User: A phenylalanine lies amid the hydrophobic side chains of a helical site on this target, a DUF4274 domain-containing protein from Flavobacteriales.

The target sequence is: MSTKELFVTDNAIDLAIERLENMDTTEINNLFETLSHDQPYLMGFVVGLGEGLDNNEAEEDLFYLTMVIWHSIELSQNDKTIKIEEDKLKELEEKMMNRFDEVMSFTDENEEDEIAQMIATSSQPALVSYLADEFFSDEYTNLAEEKVAKMFSCMSVVAEKLAER

The starting minibinder is: RKEEKKIAYALSFLLAFLKILVKEPSNGDSISDETIEFYVSVAKKVIDRVGDKASDEVRKIIEEIKSLIDELEDYVEKERRKR

Co-folded model of the target and the binder:
Amino acid sequence: MSTKELFVTDNAIDLAIERLENMDTTEINNLFETLSHDQPYLMGFVVGLGEGLDNNEAEEDLFYLTMVIWHSIELSQNDKTIKIEEDKLKELEEKMMNRFDEVMSFTDENEEDEIAQMIATSSQPALVSYLADEFFSDEYTNLAEEKVAKMFSCMSVVAEKLAER
Amino acid sequence: RKEEKKIAYALSFLLAFLKILVKEPSNGDSISDETIEFYVSVAKKVIDRVGDKASDEVRKIIEEIKSLIDELEDYVEKERRKR
């Protein structure tokens, strides 16, 4: 096992968020330009998905979380992410839809256990846990359950794919 | 404040993406006119949400986005005339 293939840690996620919060406009624009050069097809995928949510705040959250995910992976691996090529987007969408179906099948009685299982078996447990905290907290109680499940499924699948070496 | 910061991130995301999109048509890659128009419409909706409440920094980003939108719309119009 190489150090580059270790899980993204809670500390790396916290550092990414702290850095994003403290960057000035020039630094943020340069960082987003790097993302666009490294992951152009992923950015288009996220833009399309965000429009489909038909909710302004949810769309903005997807763009922000994509940057948090991407930046925390690059900080943790200390290397550029591997470009997700256009022909891999269909695979990504299929994984997202399968996870969406799984999340929508949760009952009130089993949701906590199922989310914990999903985190424990993920290739990126810290990232998926962070996303679960973001999407299944009280903060999103005003958004339709289907939209929350779609956002979580999208961002968690993206996180796992983007972190692959 | 939190909301302004998220809006700024979304605009910076879109700005960076549109810069690549302008470059891809120039390279001869096959991106459909409908796909370009879709991304342009998304960008327009995001800037319309900001309105005139934007800080000077956010307004500068919006102006760059508007310029890229104009370039993309001009490109699409020129490609349709070739057909």

How does the binder meet that residue, target F32?

Expert: Its first helix lies across target F32 and F63, while the second covers target V47 and reaches an acidic edge. All structures and binding effects here are computed, and however believable, none is measured.

User: Binder I20, in the first helix, touches target S36 and H37. What does I20Q do?

Expert: It ranks level with the start, which remains the running best. Glutamine keeps only the S36 contact, so touching H37 seems dispensable.

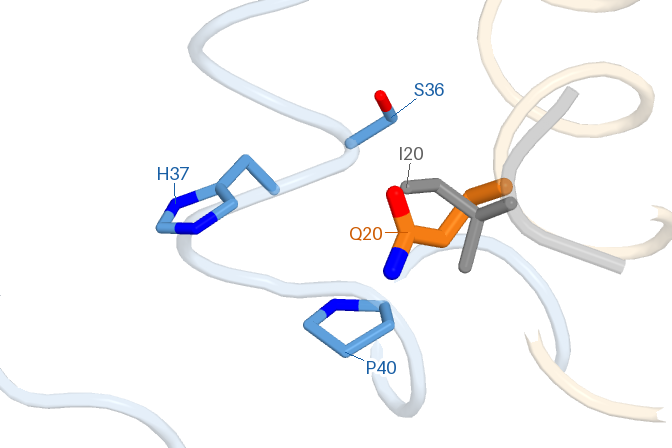
I20Q beside target S36, H37 and P40, with the old side chain gray, the new one orange and target residues blue. In every panel, a dashed line is a polar contact in that particular model; the text goes by what most predictions agree on, which may be fewer bonds.

User: What about F13I with F17Y? Binder F13 nestles among target F32, L35, M43, V46, F63 and T66, and binder F17 meets target M43, G44 and V47.

Expert: The pair is predicted to impair binding severely, and no reliable placement emerges. Isoleucine may underfill the pocket, or tyrosine may bury a hydroxyl; their effects cannot be separated.

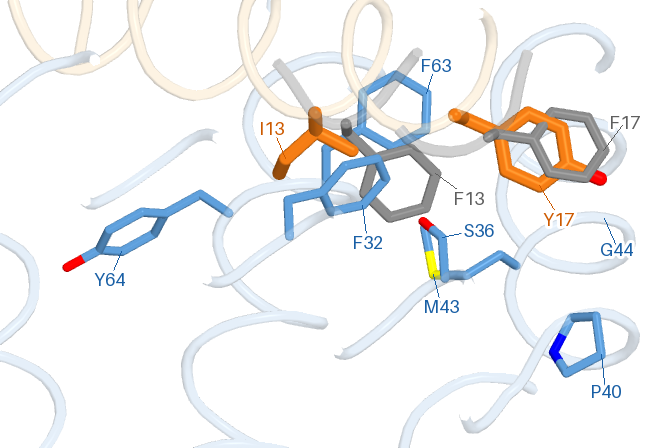
F13I and F17Y near target F32, M43, G44 and F63.

User: And A8L, at a first-helix position with no steady target contact?

Expert: The ranking hardly moves, so it is not kept. Leucine reaches target I28, apparently too little to matter alone.

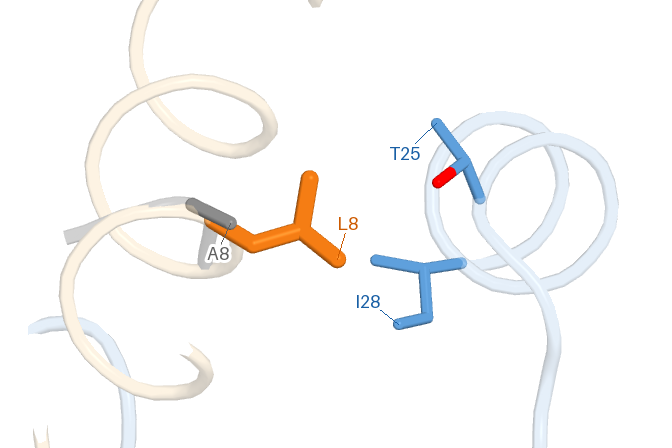
A8L beside target T25 and I28.

User: How does F17L fare, replacing the ring against target M43, G44 and V47?

Expert: It ties with the start and is set aside. Leucine holds only M43, but binder F38 picks up target V47, perhaps compensating.

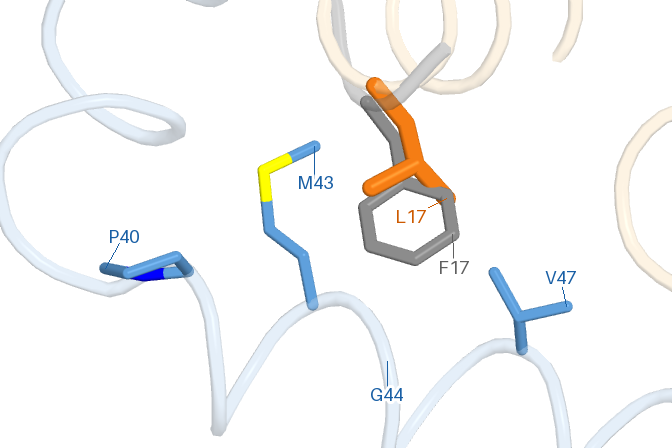
F17L beside target M43, G44 and V47.

User: Suppose F17L comes with Y9F and I20E. Binder Y9 hydrogen-bonds to the backbone of target L20 and rests against that residue, I28, F32 and Y64.

Expert: This design scores below the start. Phenylalanine keeps the packing and adds target M67, but cannot make the hydrogen bond. Binder positions 17 and 20 also lose contacts, so the cost may be shared.

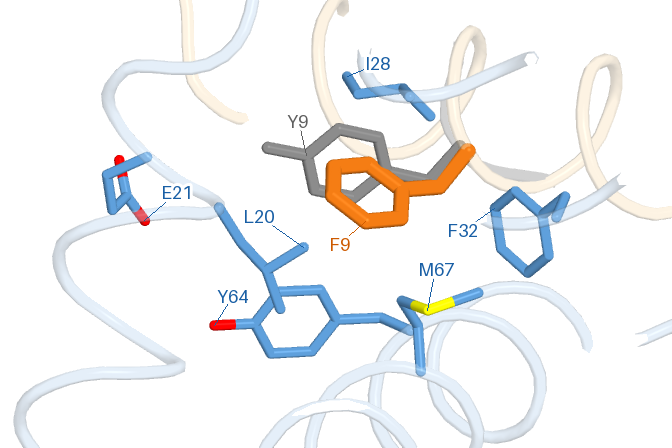
Y9F among target L20, I28, F32, Y64 and M67.

User: What of K5Y with K19H? Binder K5 bonds to the backbone of target E21, and binder K19 forms a salt bridge with target E33.

Expert: They underperform badly in silico, leaving the binder's position uncertain. Losing two positive charges against an acidic target is a plausible cause, though neither substitution is isolated.

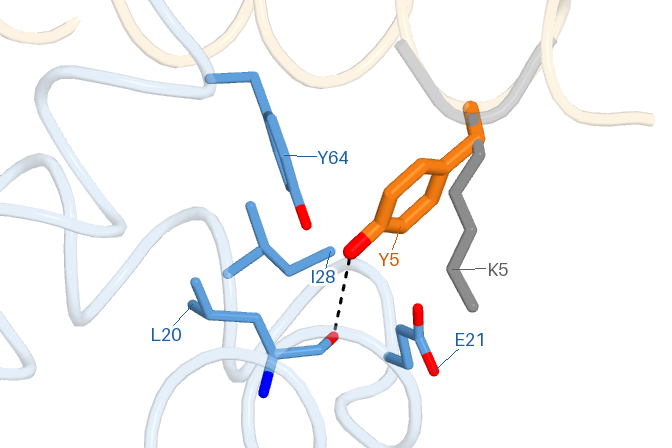
K5Y near target L20, E21, I28 and Y64.

User: And L14F with A16I? Binder L14 touches target F63, while binder A16 sits against target F32, its backbone bonded to target S36.

Expert: The design ranks far lower, with no trustworthy model of the complex. Both side chains grow, so either could crowd the interface.

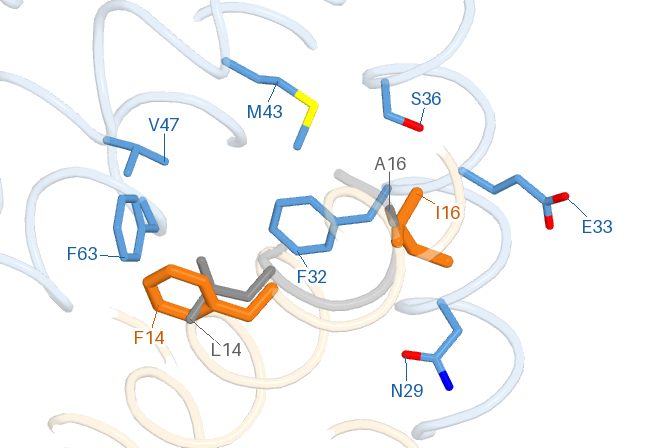
L14F and A16I near target F32, S36, V47 and F63.

User: What happens when A8L joins K6R? Binder K6 forms a salt bridge with target D61.

Expert: Together they are predicted to improve binding, and become the running best. Arginine keeps the bridge and also lies against target E60, while leucine meets target I28. Since A8L alone is neutral, the gain probably comes from arginine or from the pairing.

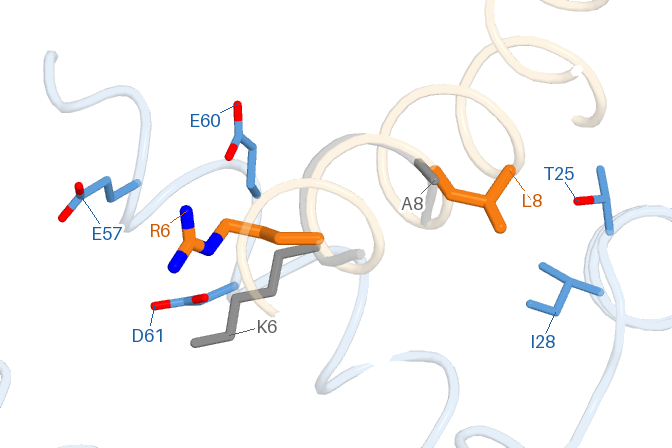
K6R and A8L near target I28, E60 and D61.

User: Binder E24, in the first helix, has no lasting target contact. What does E24M do?

Expert: It outperforms the running best in silico and is carried forward. Methionine settles against target Y41, which also gains a hydrogen bond from binder D29. A flexible nonpolar chain likely suits that ring better than a carboxylate does.

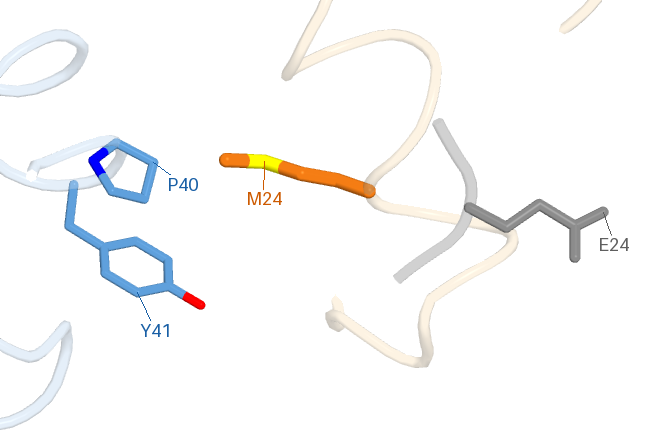
E24M beside target P40 and Y41.

User: Now take Y9F, F17L and S67K. Binder Y9 and F17 hold their original contacts, and binder S67, in the third helix, has none.

Expert: The combination ranks lower than the running best. The hydrogen bond to target L20 goes, as does position 17's packing on target G44 and V47, probably loosening the interface. The lysine makes no steady contact.

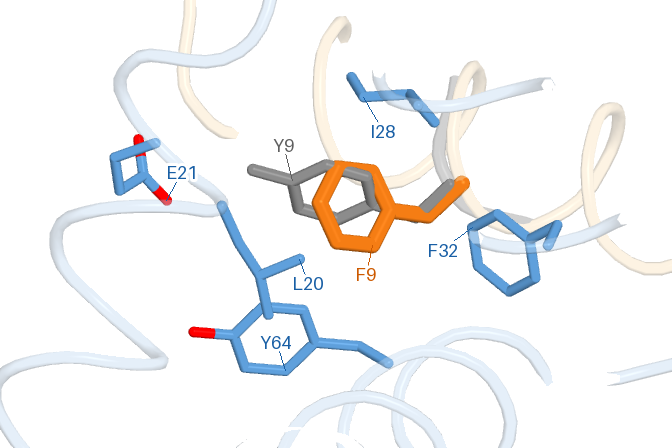
Y9F among target L20, I28, F32 and Y64.

User: And just Y9F and F17L, at those same two aromatic contacts?

Expert: This also scores below the running best, so the drop does not require S67K. The same contacts disappear, and again binder A10 and L14 lose touch with target E60 and F63, respectively, suggesting a shifted helix.

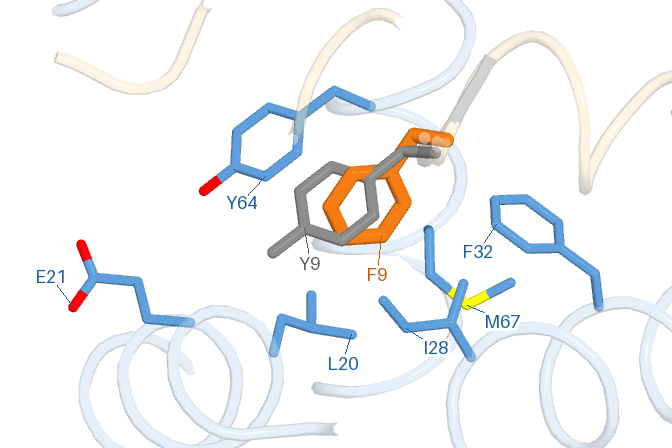
Y9F near target L20, F32, Y64 and M67.

User: Binder R49, in the second helix, hydrogen-bonds to target N56 and forms salt bridges with target E59 and E60. What about R49E?

Expert: It is predicted to impair binding and is dropped. Glutamate still bonds to N56, but both bridges vanish, and the acidic patch likely repels it.

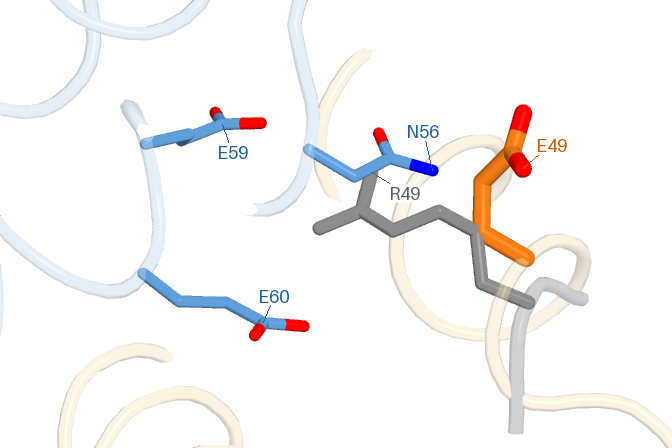
R49E beside target N56, E59 and E60.

User: How do K5R, L14F and A16G fare together? Binder K5 now bonds to the backbone of target E21 and M23, while binder L14 and A16 touch target F63 and F32, respectively.

Expert: They rank higher and become the running best. Arginine adds a bond to the backbone of target L20, phenylalanine spans target V47 and F63, and glycine only grazes the surface. No single substitution can claim the gain. Still, L14F fits here, which suggests that the earlier trouble comes from isoleucine at 16, alone or beside the larger ring.

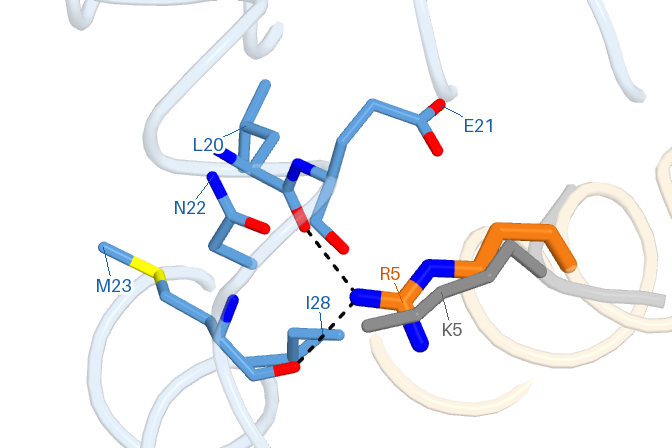
K5R beside target L20, E21 and M23.

User: What about F17L, T35S and Y39I? Binder F17 and second-helix Y39 both cover target G44 and V47; binder T35 has no steady contact.

Expert: The design scores about even with the running best and is not adopted. Leucine keeps its packing only on target M43, isoleucine just brushes G44 and V47, and serine stays clear. New contacts elsewhere, including binder M24 with target P40, may offset the losses.

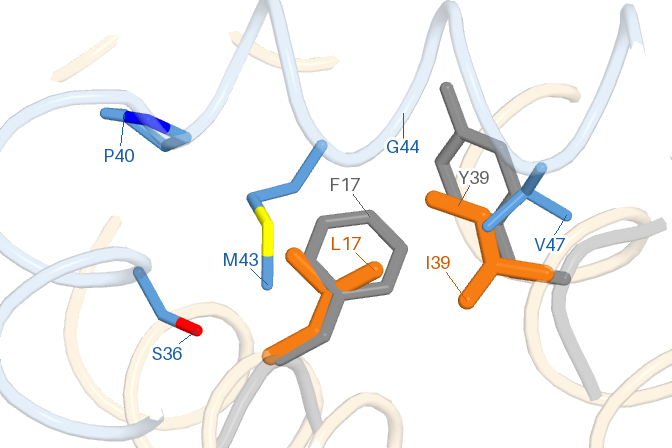
F17L and Y39I near target M43, G44 and V47.

User: Binder D29, in a loop, now only skims target Y41. What does D29G do?

Expert: Predicted binding is essentially unchanged, and the running best stands. Glycine has no steady contact, so the aspartate probably contributes little.

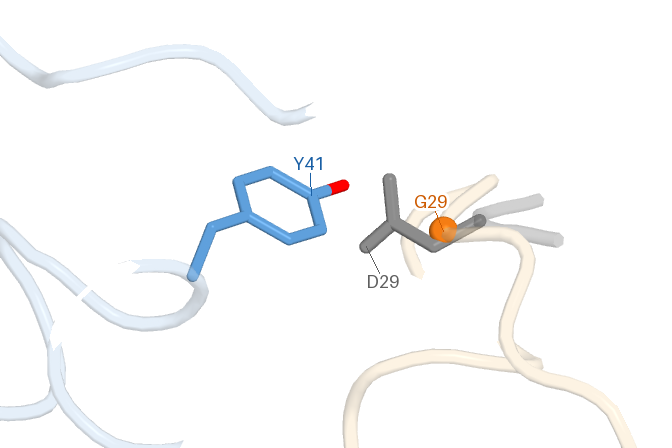
D29G near target Y41.

User: And Y9F with A54V? Binder Y9 still bonds to the backbone of target L20, while binder A54 sits in a loop without target contacts.

Expert: The pair ranks alongside the running best and is not kept. Phenylalanine packs against target L20, I28, F32 and Y64, and valine touches nothing on the target. The hydroxyl thus seems expendable here; Y9F scores lower only in designs that also carry F17L.

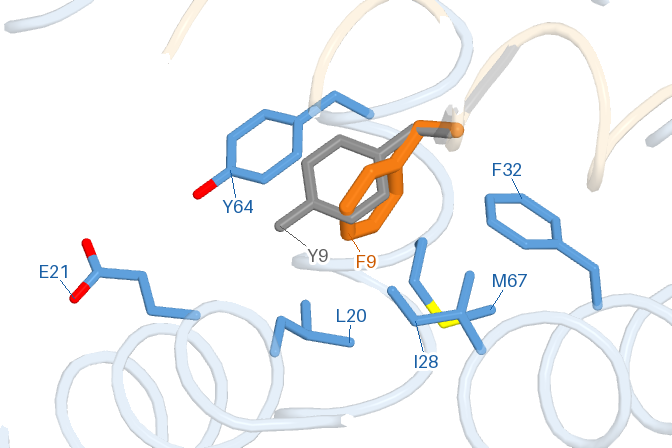
Y9F among target L20, I28, F32 and Y64.

User: What about S41K, in the second helix, with A54V? Neither original residue has a steady target contact.

Expert: They make no real difference in silico and are left out. Neither new side chain engages the target, so added positive charge seems to need a partner within reach.

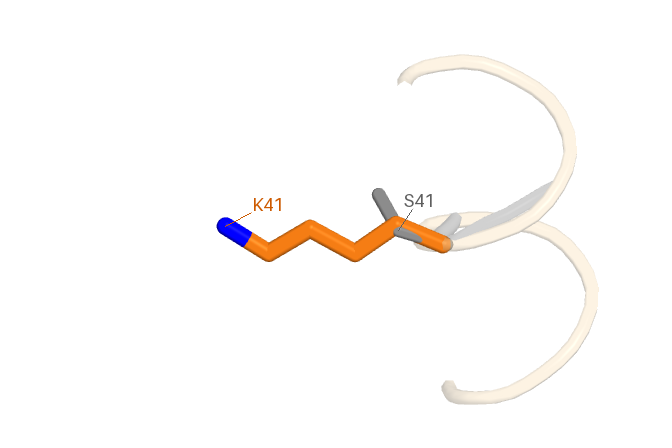
S41K, with no target residue close enough to be drawn.

User: Which design is best overall, and what does this target want?

Expert: The best carries K5R, K6R, A8L, L14F, A16G and E24M. It ranks far higher than the start, with a confidently predicted interface.

Its sequence is: RKEERRILYALSFFLGFLKILVKMPSNGDSISDETIEFYVSVAKKVIDRVGDKASDEVRKIIEEIKSLIDELEDYVEKERRKR

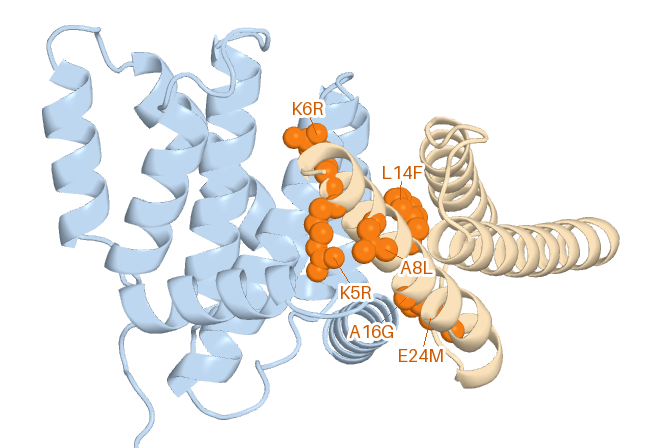
The whole final complex, with the target pale blue, the binder pale orange and side chains that differ from the start as orange spheres.

The predictions favor an aromatic core: binder Y9 against target I28, F32 and Y64, with binder F13, F14 and F17 covering target F32, M43, V47 and F63. They favor a tiny residue at binder position 16 and methionine at 24, against target Y41. Around that core they favor positive side chains with partners: binder R5 at the backbone of target L20, E21 and M23, R6 at target D61, K19 at target E33, and R49 at target E59 and E60.

They tolerate glutamine at binder position 20 and the changes at 29, 41 and 54. They disfavor an acid at 49 and, as pairs, F13I with F17Y, K5Y with K19H, L14F with A16I, and Y9F with F17L.